Reading a nanobody interface on a RidA family protein

A helical glutamate faces a lysine of the starting nanobody, next to a patch of alanine, leucine and isoleucine side chains. It belongs to the target, a RidA family protein from Actinomycetota. All structures and binding effects here come from computer prediction, not laboratory measurement.

Target: MTTRQTVEAAGEWGPKVGYSRAVRVGQHVHVAGTTSPGEGLEAQTRGALAIALGALAELGGTPEDVVRTRLYLTDVTQWEAAARAHGEIFGEIRPATTLLEVSKLIDADLLVELEVEAILP

Starting nanobody: EVQLVESGGGVVQPGGSLRLSCVASRIGFRINNAAWYRQTPGNQRDWLATIMKKGFTIYADSVKGRFTVSRDNAKNTVYLQMNSLRPEDTALYYCRDLKDDYWGQGTLVTVSS

Predicted structure:
Amino acid sequence: MTTRQTVEAAGEWGPKVGYSRAVRVGQHVHVAGTTSPGEGLEAQTRGALAIALGALAELGGTPEDVVRTRLYLTDVTQWEAAARAHGEIFGEIRPATTLLEVSKLIDADLLVELEVEAILP
Amino acid sequence: EVQLVESGGGVVQPGGSLRLSCVASRIGFRINNAAWYRQTPGNQRDWLATIMKKGFTIYADSVKGRFTVSRDNAKNTVYLQMNSLRPEDTALYYCRDLKDDYWGQGTLVTVSS
């Protein structure tokens, strides 16, 4: 019954893997795992958040609508760098957040991948 | 009642530039996280750019590299610098306060030869 809206994944990987950058059904938006180039964890986290929040905005959401973030780090001992970037945006919004370590991300230069979920008013 | 007020719209030739401003009508209201949108007749408002209170910026792909959002918190003003304008940028441009969901009335930008 509810319409489904998507933001296409960049490049060729959307059709090959079968995924969208973001999906909206009704009031709910799910932004796929997002990475960014950057010098170090803080820069990569900031860039990934910019990309994820841009996709959310294309579907009608704002940072104020974010209820859930998940951050997957290759080295959790460096968590404060990711937290600084996250807090720059979400310090007053304060979504439910998970931060944890994973053994690898798809590219060896990547230090973080993150997901964003929102509920629109 | 709080109302945001956009200004700086006008007629410009393709390739030209304009700078839009957004201020609050009520003394004491501080613009929080803000965004710019535009609307063409018969369509919904399209998001263009967001600027967080602390300065973090996000851009739609359609305007990245051409438009720059900025703010001067001392003047309680949000700006949109628009460069390399194209006829398809012709629209009514709106400023929005994202925290309290206030909008302005819009300022018209026309890009034509």
């Amino acid at each position: 019954m509810t319409t489904r809206q998507t933001v296409e994944a960049a490049g060729e990987w959307g059709p090959k893997v079968g995924y969208s950058r973001a999906v909206r059904v009704g009031q709910h938006v799910h932004v796929a795992g997002t990475t960014s180039p950057g010098e170090g964890l803080e820069a990569q986290t900031r860039g990934a958040l910019a990309i994820a929040l841009g996709a959310l905005a294309e579907l009608g959401g704002t940072p104020e609508d974010v209820v859930r973030t998940r951050l997957y780090l290759t080295d959790v001992t460096q968590w404060e760098a990711a937290a600084r970037a996250h807090g720059e945006i979400f310090g007053e919004i304060r979504p439910a957040t998970t931060l944890l370590e994973v053994s690898k991300l798809i590219d060896a230069d990547l230090l973080v991948e993150l997901e964003v979920e929102a509920i629109l008013p | 009642e709080v109302q945001l007020v956009e200004s700086g719209g006008g007629v410009v030739q393709p390739g030209g530039s304009l700078r839009l401003s957004c201020v609050a009508s009520r003394i004491g209201f501080r613009i929080n996280n803000a965004a710019w949108y535009r609307q063409t007749p018969g369509n919904q408002r399209d998001w263009l750019a967001t600027i967080m209170k602390k300065g973090f910026t996000i851009y739609a792909d359609s305007v990245k590299g051409r438009f720059t959002v900025s703010r001067d918190n001392a003047k309680n003003t949000v700006y949109l610098q628009m460069n390399s304008l194209r006829p398809e940028d012709t629209a009514l441009y709106y400023c929005r306060d994202l925290k309290d969901d206030y909008w302005g009335q819009g300022t018209l930008v026309t890009v034509s030869s």

Numbering is sequential along each chain, not an antibody scheme. Every mutation is in the binder. Each mutant is built on and compared with the reference, the best design so far, which is initially the starting nanobody.

Q: Binder Ile58 in CDR2 packs against target Ala50 and Leu53, while CDR3's Arg96 and Lys99 graze target Thr62 and Glu64. How does predicted binding shift with I58L+R96P+K99R?

A: It shifts sharply downward, and no reliable pose emerges. Proline may distort the base of CDR3, but the mutations cannot be separated.

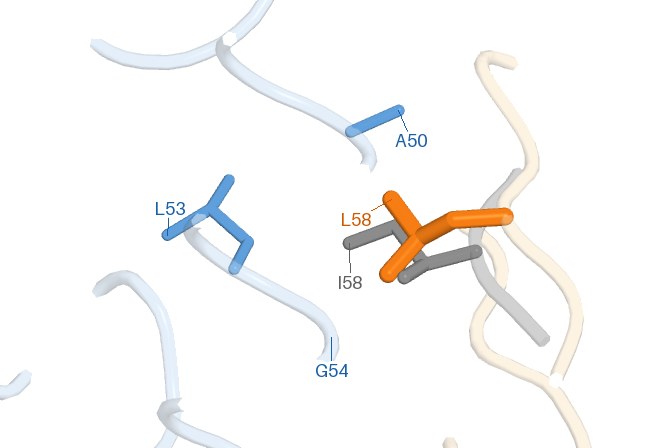
I58L near target Ala50, Leu53 and Gly54, with the old side chain gray, the new orange and the target blue. Dashes in these pictures mark polar contacts in a single prediction; some don't hold up in repeat predictions, and the text doesn't count them.

Q: In CDR2, Lys54 brushes target Glu88 and Phe56 lies against target Arg46, Ala50, Glu88 and Ile89. CDR3's Leu98 rests on target Thr62. After K54T+F56L+L98I, how well is the binder expected to bind?

A: Probably far less well. Its placement becomes uncertain, perhaps because two packing side chains change shape together.

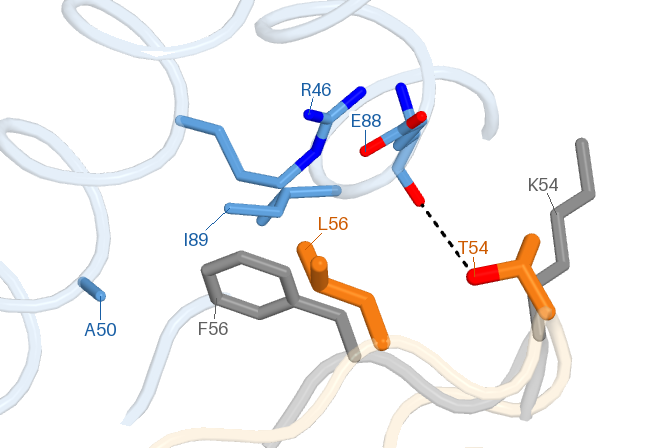
F56L and K54T with target Arg46, Ala50, Glu88 and Ile89.

Q: Binder Lys54 only skims target Glu88. Is K54G predicted to be neutral?

A: No, it looks beneficial, and this mutant becomes the reference. Gly54 makes no lasting contact, so the gain may come from glycine's backbone freedom easing the CDR2 turn.

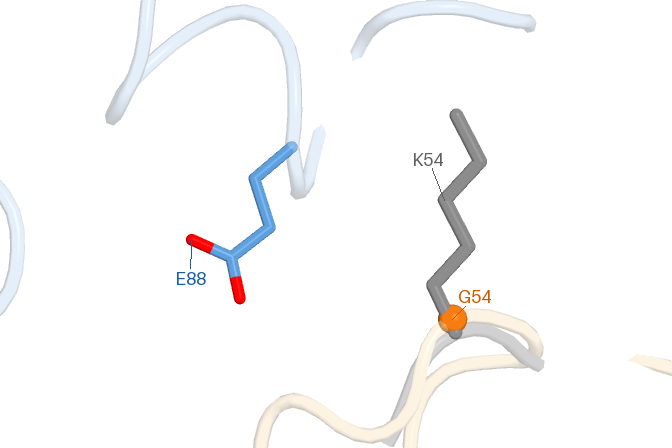
K54G beside target Glu88.

Q: Binder Leu98 packs against target Thr62, with Arg96 and Lys99 grazing target Thr62 and Glu64. Is R96K+L98F+K99R worth synthesizing for tighter binding?

A: No, predicted binding is much worse. Phe98 spreads over target Thr62, Pro63 and Glu64, while Lys96 and Arg99 hold no steady contact. The ring's broader reach does not ensure a better fit.

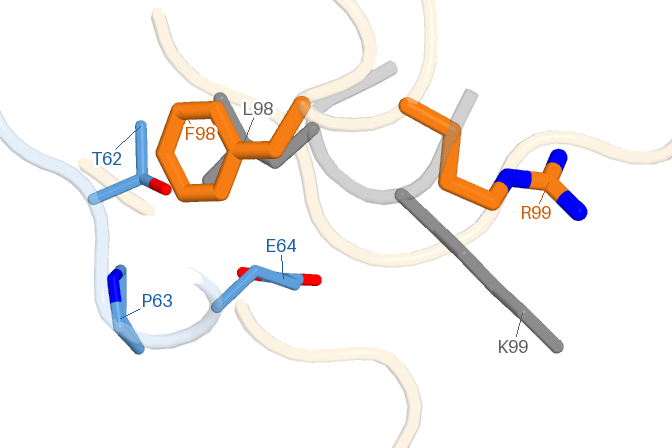
L98F and K99R with target Thr62, Pro63 and Glu64.

Q: CDR1's Asn33 hydrogen-bonds to target Glu64, and Arg96 and Lys99 lightly touch target Thr62 and Glu64. How does N33D+R96K+K99D affect the computed favourability of binding?

A: It drops steeply, leaving no dependable pose. The new aspartates would plausibly repel Glu64.

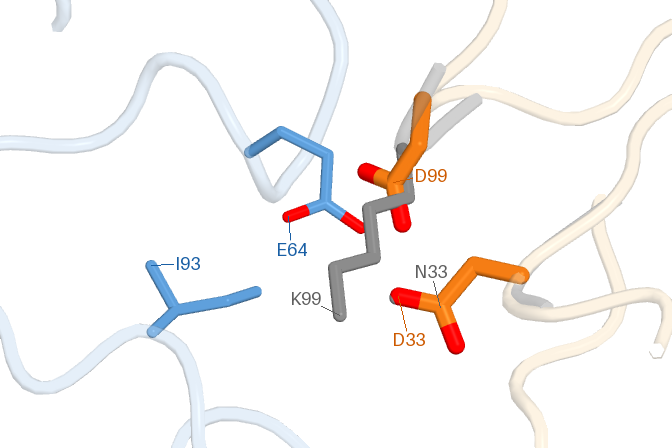
K99D and N33D laid onto the earlier pose, near target Glu64 and Ile93.

Q: In CDR2, Lys53 forms a salt bridge with target Glu92, Phe56 covers target Arg46, Ala50, Glu88 and Ile89, and Ile58 meets target Ala50 and Leu53. Would K53R+F56L+I58V help or hurt the modelled interaction?

A: Help, so these mutations join K54G in the reference. Arg53 keeps the bridge, Leu56 gives up only Glu88, Val58 touches just Ala50, and binder Lys99 gains a bridge to Glu92. Smaller hydrophobic groups may let the binder settle differently, though no single mutation can take the credit.

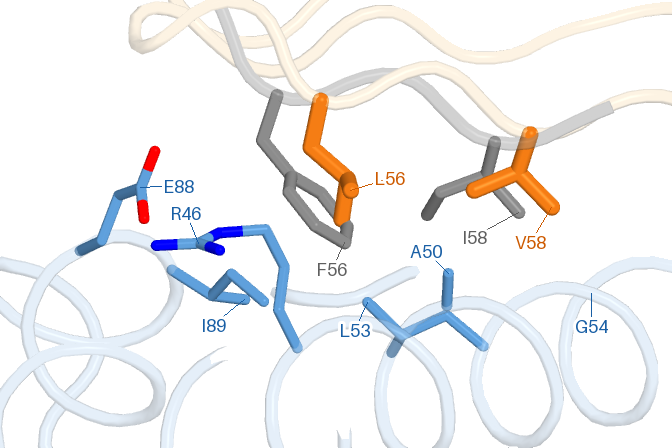
F56L and I58V against target Arg46, Ala50, Leu53 and Ile89.

Q: Binder Asn33 hydrogen-bonds to target Glu64. How does predicted binding shift with N33Y?

A: Strongly downward, with no trustworthy pose. Tyrosine can donate a hydrogen bond, but is probably too long to replace this one.

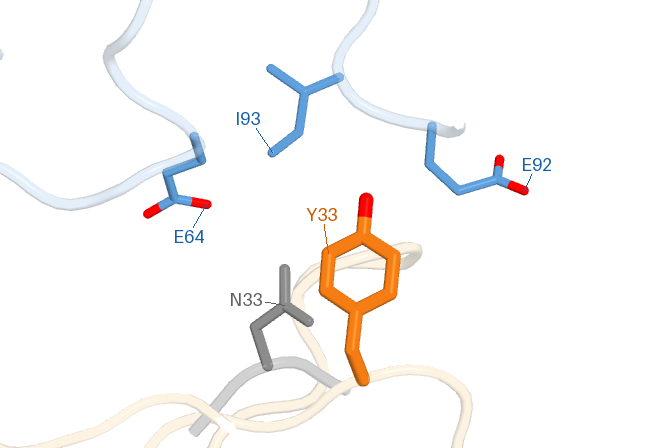
N33Y near target Glu64, Glu92 and Ile93.

Q: N33L changes the same partner of target Glu64. How well is this mutant expected to bind?

A: Probably far less well, and its position is unresolved. Leucine is near asparagine in size but has no side-chain donor, suggesting that the hydrogen bond matters.

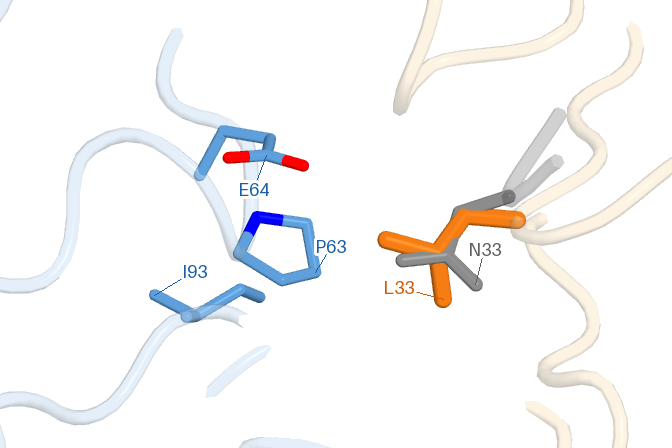
N33L near target Pro63, Glu64 and Ile93.

Q: Binder Arg53 pairs with target Glu92. Is R53K predicted to be neutral?

A: No, it looks highly detrimental. Lys53 still forms the salt bridge, so the contacts do not explain the drop. Arginine's longer reach may matter alongside Leu56 and Val58.

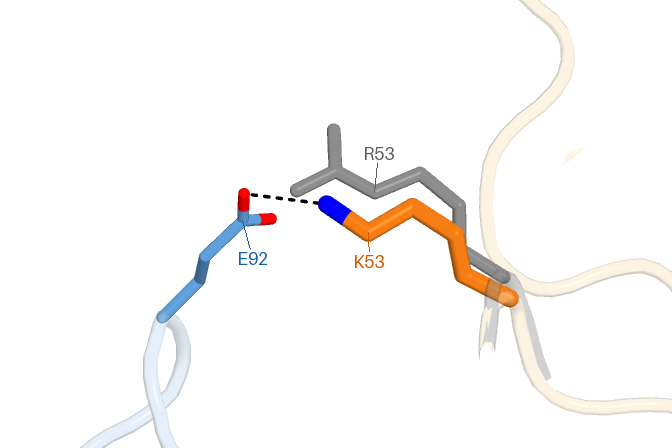
R53K facing target Glu92.

Q: Binder Arg53 bridges to target Glu92, Val58 rests on target Ala50, and Arg96 brushes target Thr62. Is R53L+V58G+R96K worth making for tighter binding?

A: No, it is predicted to bind far worse and finds no convincing pose. Losing both a charge pair and a packing side chain probably leaves too little anchorage.

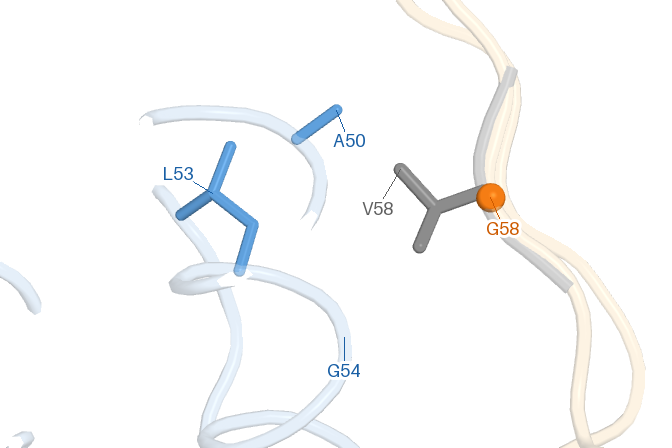
V58G laid onto the earlier pose, by target Ala50, Leu53 and Gly54.

Q: Binder Val58 packs against target Ala50. How does V58I affect the computed favourability of binding?

A: It falls a long way, although Ile58 reaches target Leu53 as well as Ala50. The contacts alone do not explain this. Isoleucine fitted the starting design, so its extra carbon may be awkward with the present neighbours.

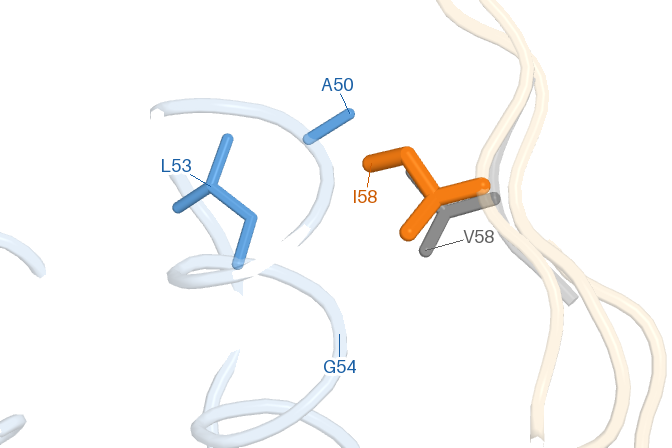
V58I against target Ala50, Leu53 and Gly54.

Q: Binder Arg53 pairs with target Glu92, Leu56 packs against target Arg46, Ala50 and Ile89, and Leu98 meets target Thr62. Would R53Q+L56R+L98Y help or hurt the modelled interaction?

A: Hurt, badly, and the binder docks differently. Gln53 grazes target Ala57, Arg56 bridges to target Glu64, and Tyr98 lies on target Ala50 and Ile51. Moving the positive charge from the Glu92 pairing into a hydrophobic position probably undoes the original arrangement.

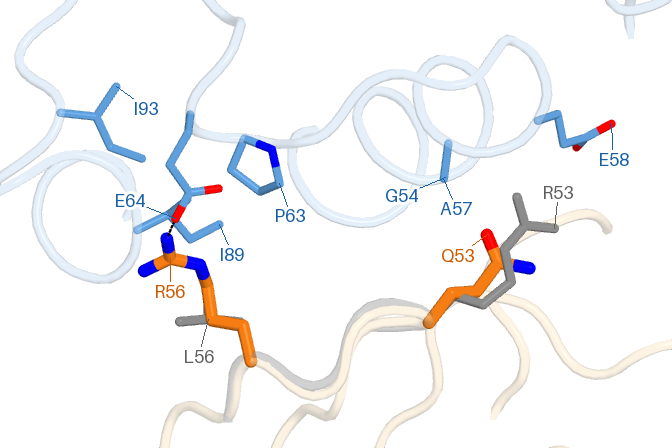
L56R and R53Q, with the old binder laid onto the new pose, near target Ala57, Glu64 and Ile89.

Q: Binder Arg53 holds target Glu92, while Leu56 and Val58 share target Ala50, with Leu56 also on target Arg46 and Ile89. How does predicted binding shift with R53T+L56N+V58I?

A: Far downward, without a credible pose. Threonine cannot form the salt bridge, and polar asparagine likely suits the hydrophobic patch poorly.

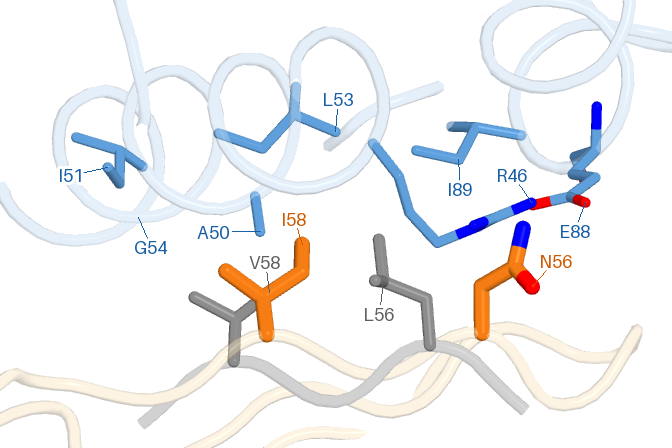
L56N and V58I near target Arg46, Ala50, Leu53 and Ile89.

Q: Binder Arg53, Val58 and Arg96 respectively bridge to target Glu92, pack against Ala50 and skim Thr62. After R53Y+V58I+R96H, how well is the binder expected to bind?

A: Probably much less well, with no settled placement. Removing positive charge opposite an acidic surface may add to the cost seen with V58I alone.

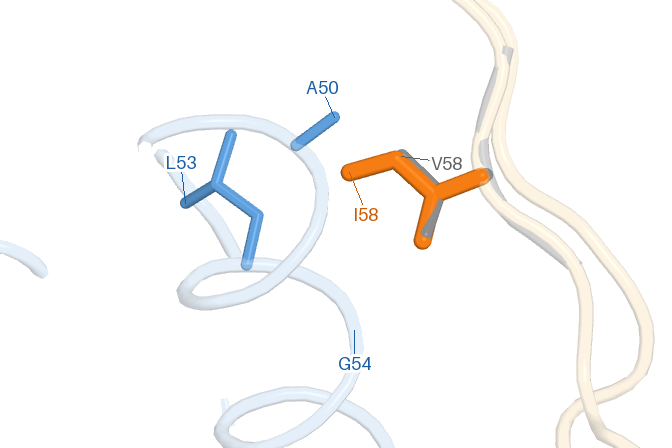
V58I laid onto the earlier pose, beside target Ala50, Leu53 and Gly54.

Q: CDR1's Gly28 has no steady contact with the target. Is G28D predicted to be neutral?

A: No, it looks very detrimental. Asp28 makes no steady contact either, and binder Met52 newly packs against target Leu53. Neither explains the loss, though the loop may need glycine's flexibility.

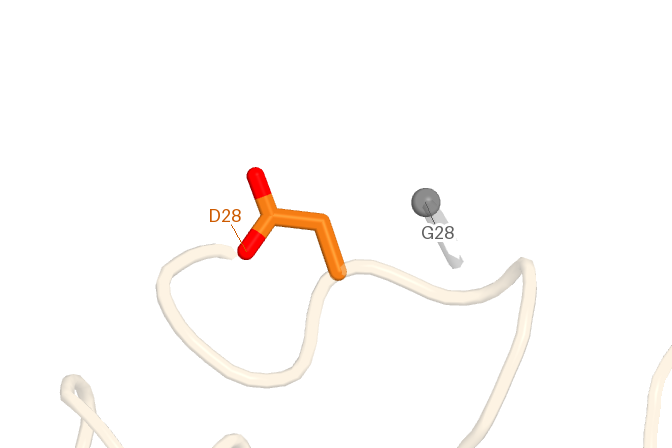
G28D, with the old binder laid onto the new pose and no target residue close enough to draw.

Q: In the reference, CDR1's Asn32 and Asn33 hydrogen-bond to target Glu92 and Glu64 respectively, and Leu98 rests on target Thr62. Is N32Y+N33D+L98Y worth synthesizing for tighter binding?

A: No, predicted binding is far worse and the pose is uncertain. Both amide donors disappear, and Asp33 may repel Glu64.

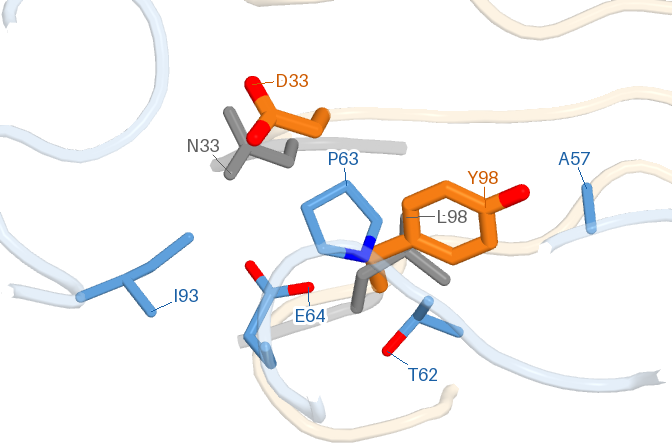
L98Y and N33D near target Thr62, Pro63 and Glu64.

Q: Binder Arg53 pairs with target Glu92, Leu56 packs against target Arg46, Ala50 and Ile89, and CDR3's Asp101 has no steady contact. How does R53K+L56F+D101N affect the computed favourability of binding?

A: It goes up, making this the reference. Lys53 and Phe56 keep those partners, Val58 now reaches target Leu53, and Lys99 loses its bridge to Glu92. Asn101 stays clear of the target but removes a negative charge. Since R53K alone was harmful, lysine's fit apparently depends on Phe56, Asn101 or both.

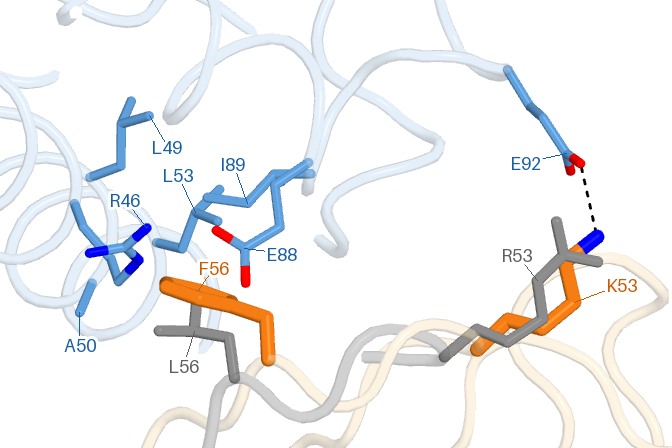
L56F and R53K with target Arg46, Ala50, Ile89 and Glu92.

This last mutant is the best overall. It differs from the start by K54G+I58V+D101N and is predicted to bind far better, with a confidently modelled interface.

Final nanobody: EVQLVESGGGVVQPGGSLRLSCVASRIGFRINNAAWYRQTPGNQRDWLATIMKGGFTVYADSVKGRFTVSRDNAKNTVYLQMNSLRPEDTALYYCRDLKDNYWGQGTLVTVSS

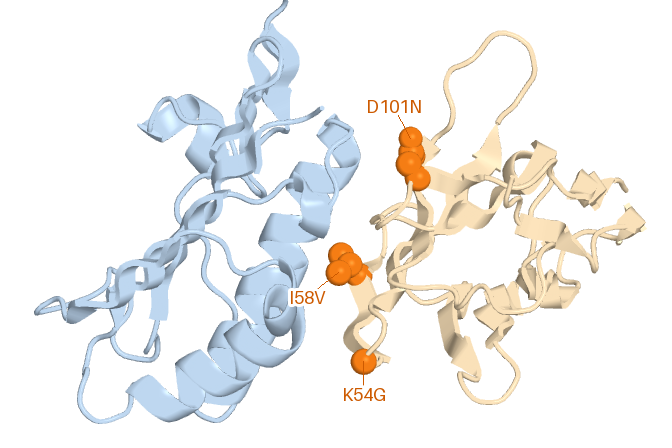
The final complex, with the target pale blue, the binder pale orange and side chains changed from the start as orange spheres.

The predictions favor a binder that covers the target's helical hydrophobic patch and complements the glutamates around it. Binder position 53 needs a positive side chain for target Glu92, and position 33 is best left as asparagine for target Glu64. Position 56 suits a hydrophobic group against target Arg46, Ala50 and Ile89. Lysine with phenylalanine, or arginine with leucine, serves at 53 and 56, in each case best with compact valine at 58 on target Ala50.

Glycine is favored at binder positions 28 and 54. Binder Leu98 on target Thr62, Met52 on target Pro63 and Ile89, and framework Trp47 on target Gly54 and Ala57 complete the packing. Binder Asp61 lies near target Glu58, a possible repulsion left untested. The predictions argue against acidic groups facing Glu64, polar groups at 56, losing the charge at 53, and assuming that extra contact or a conservative swap is safe.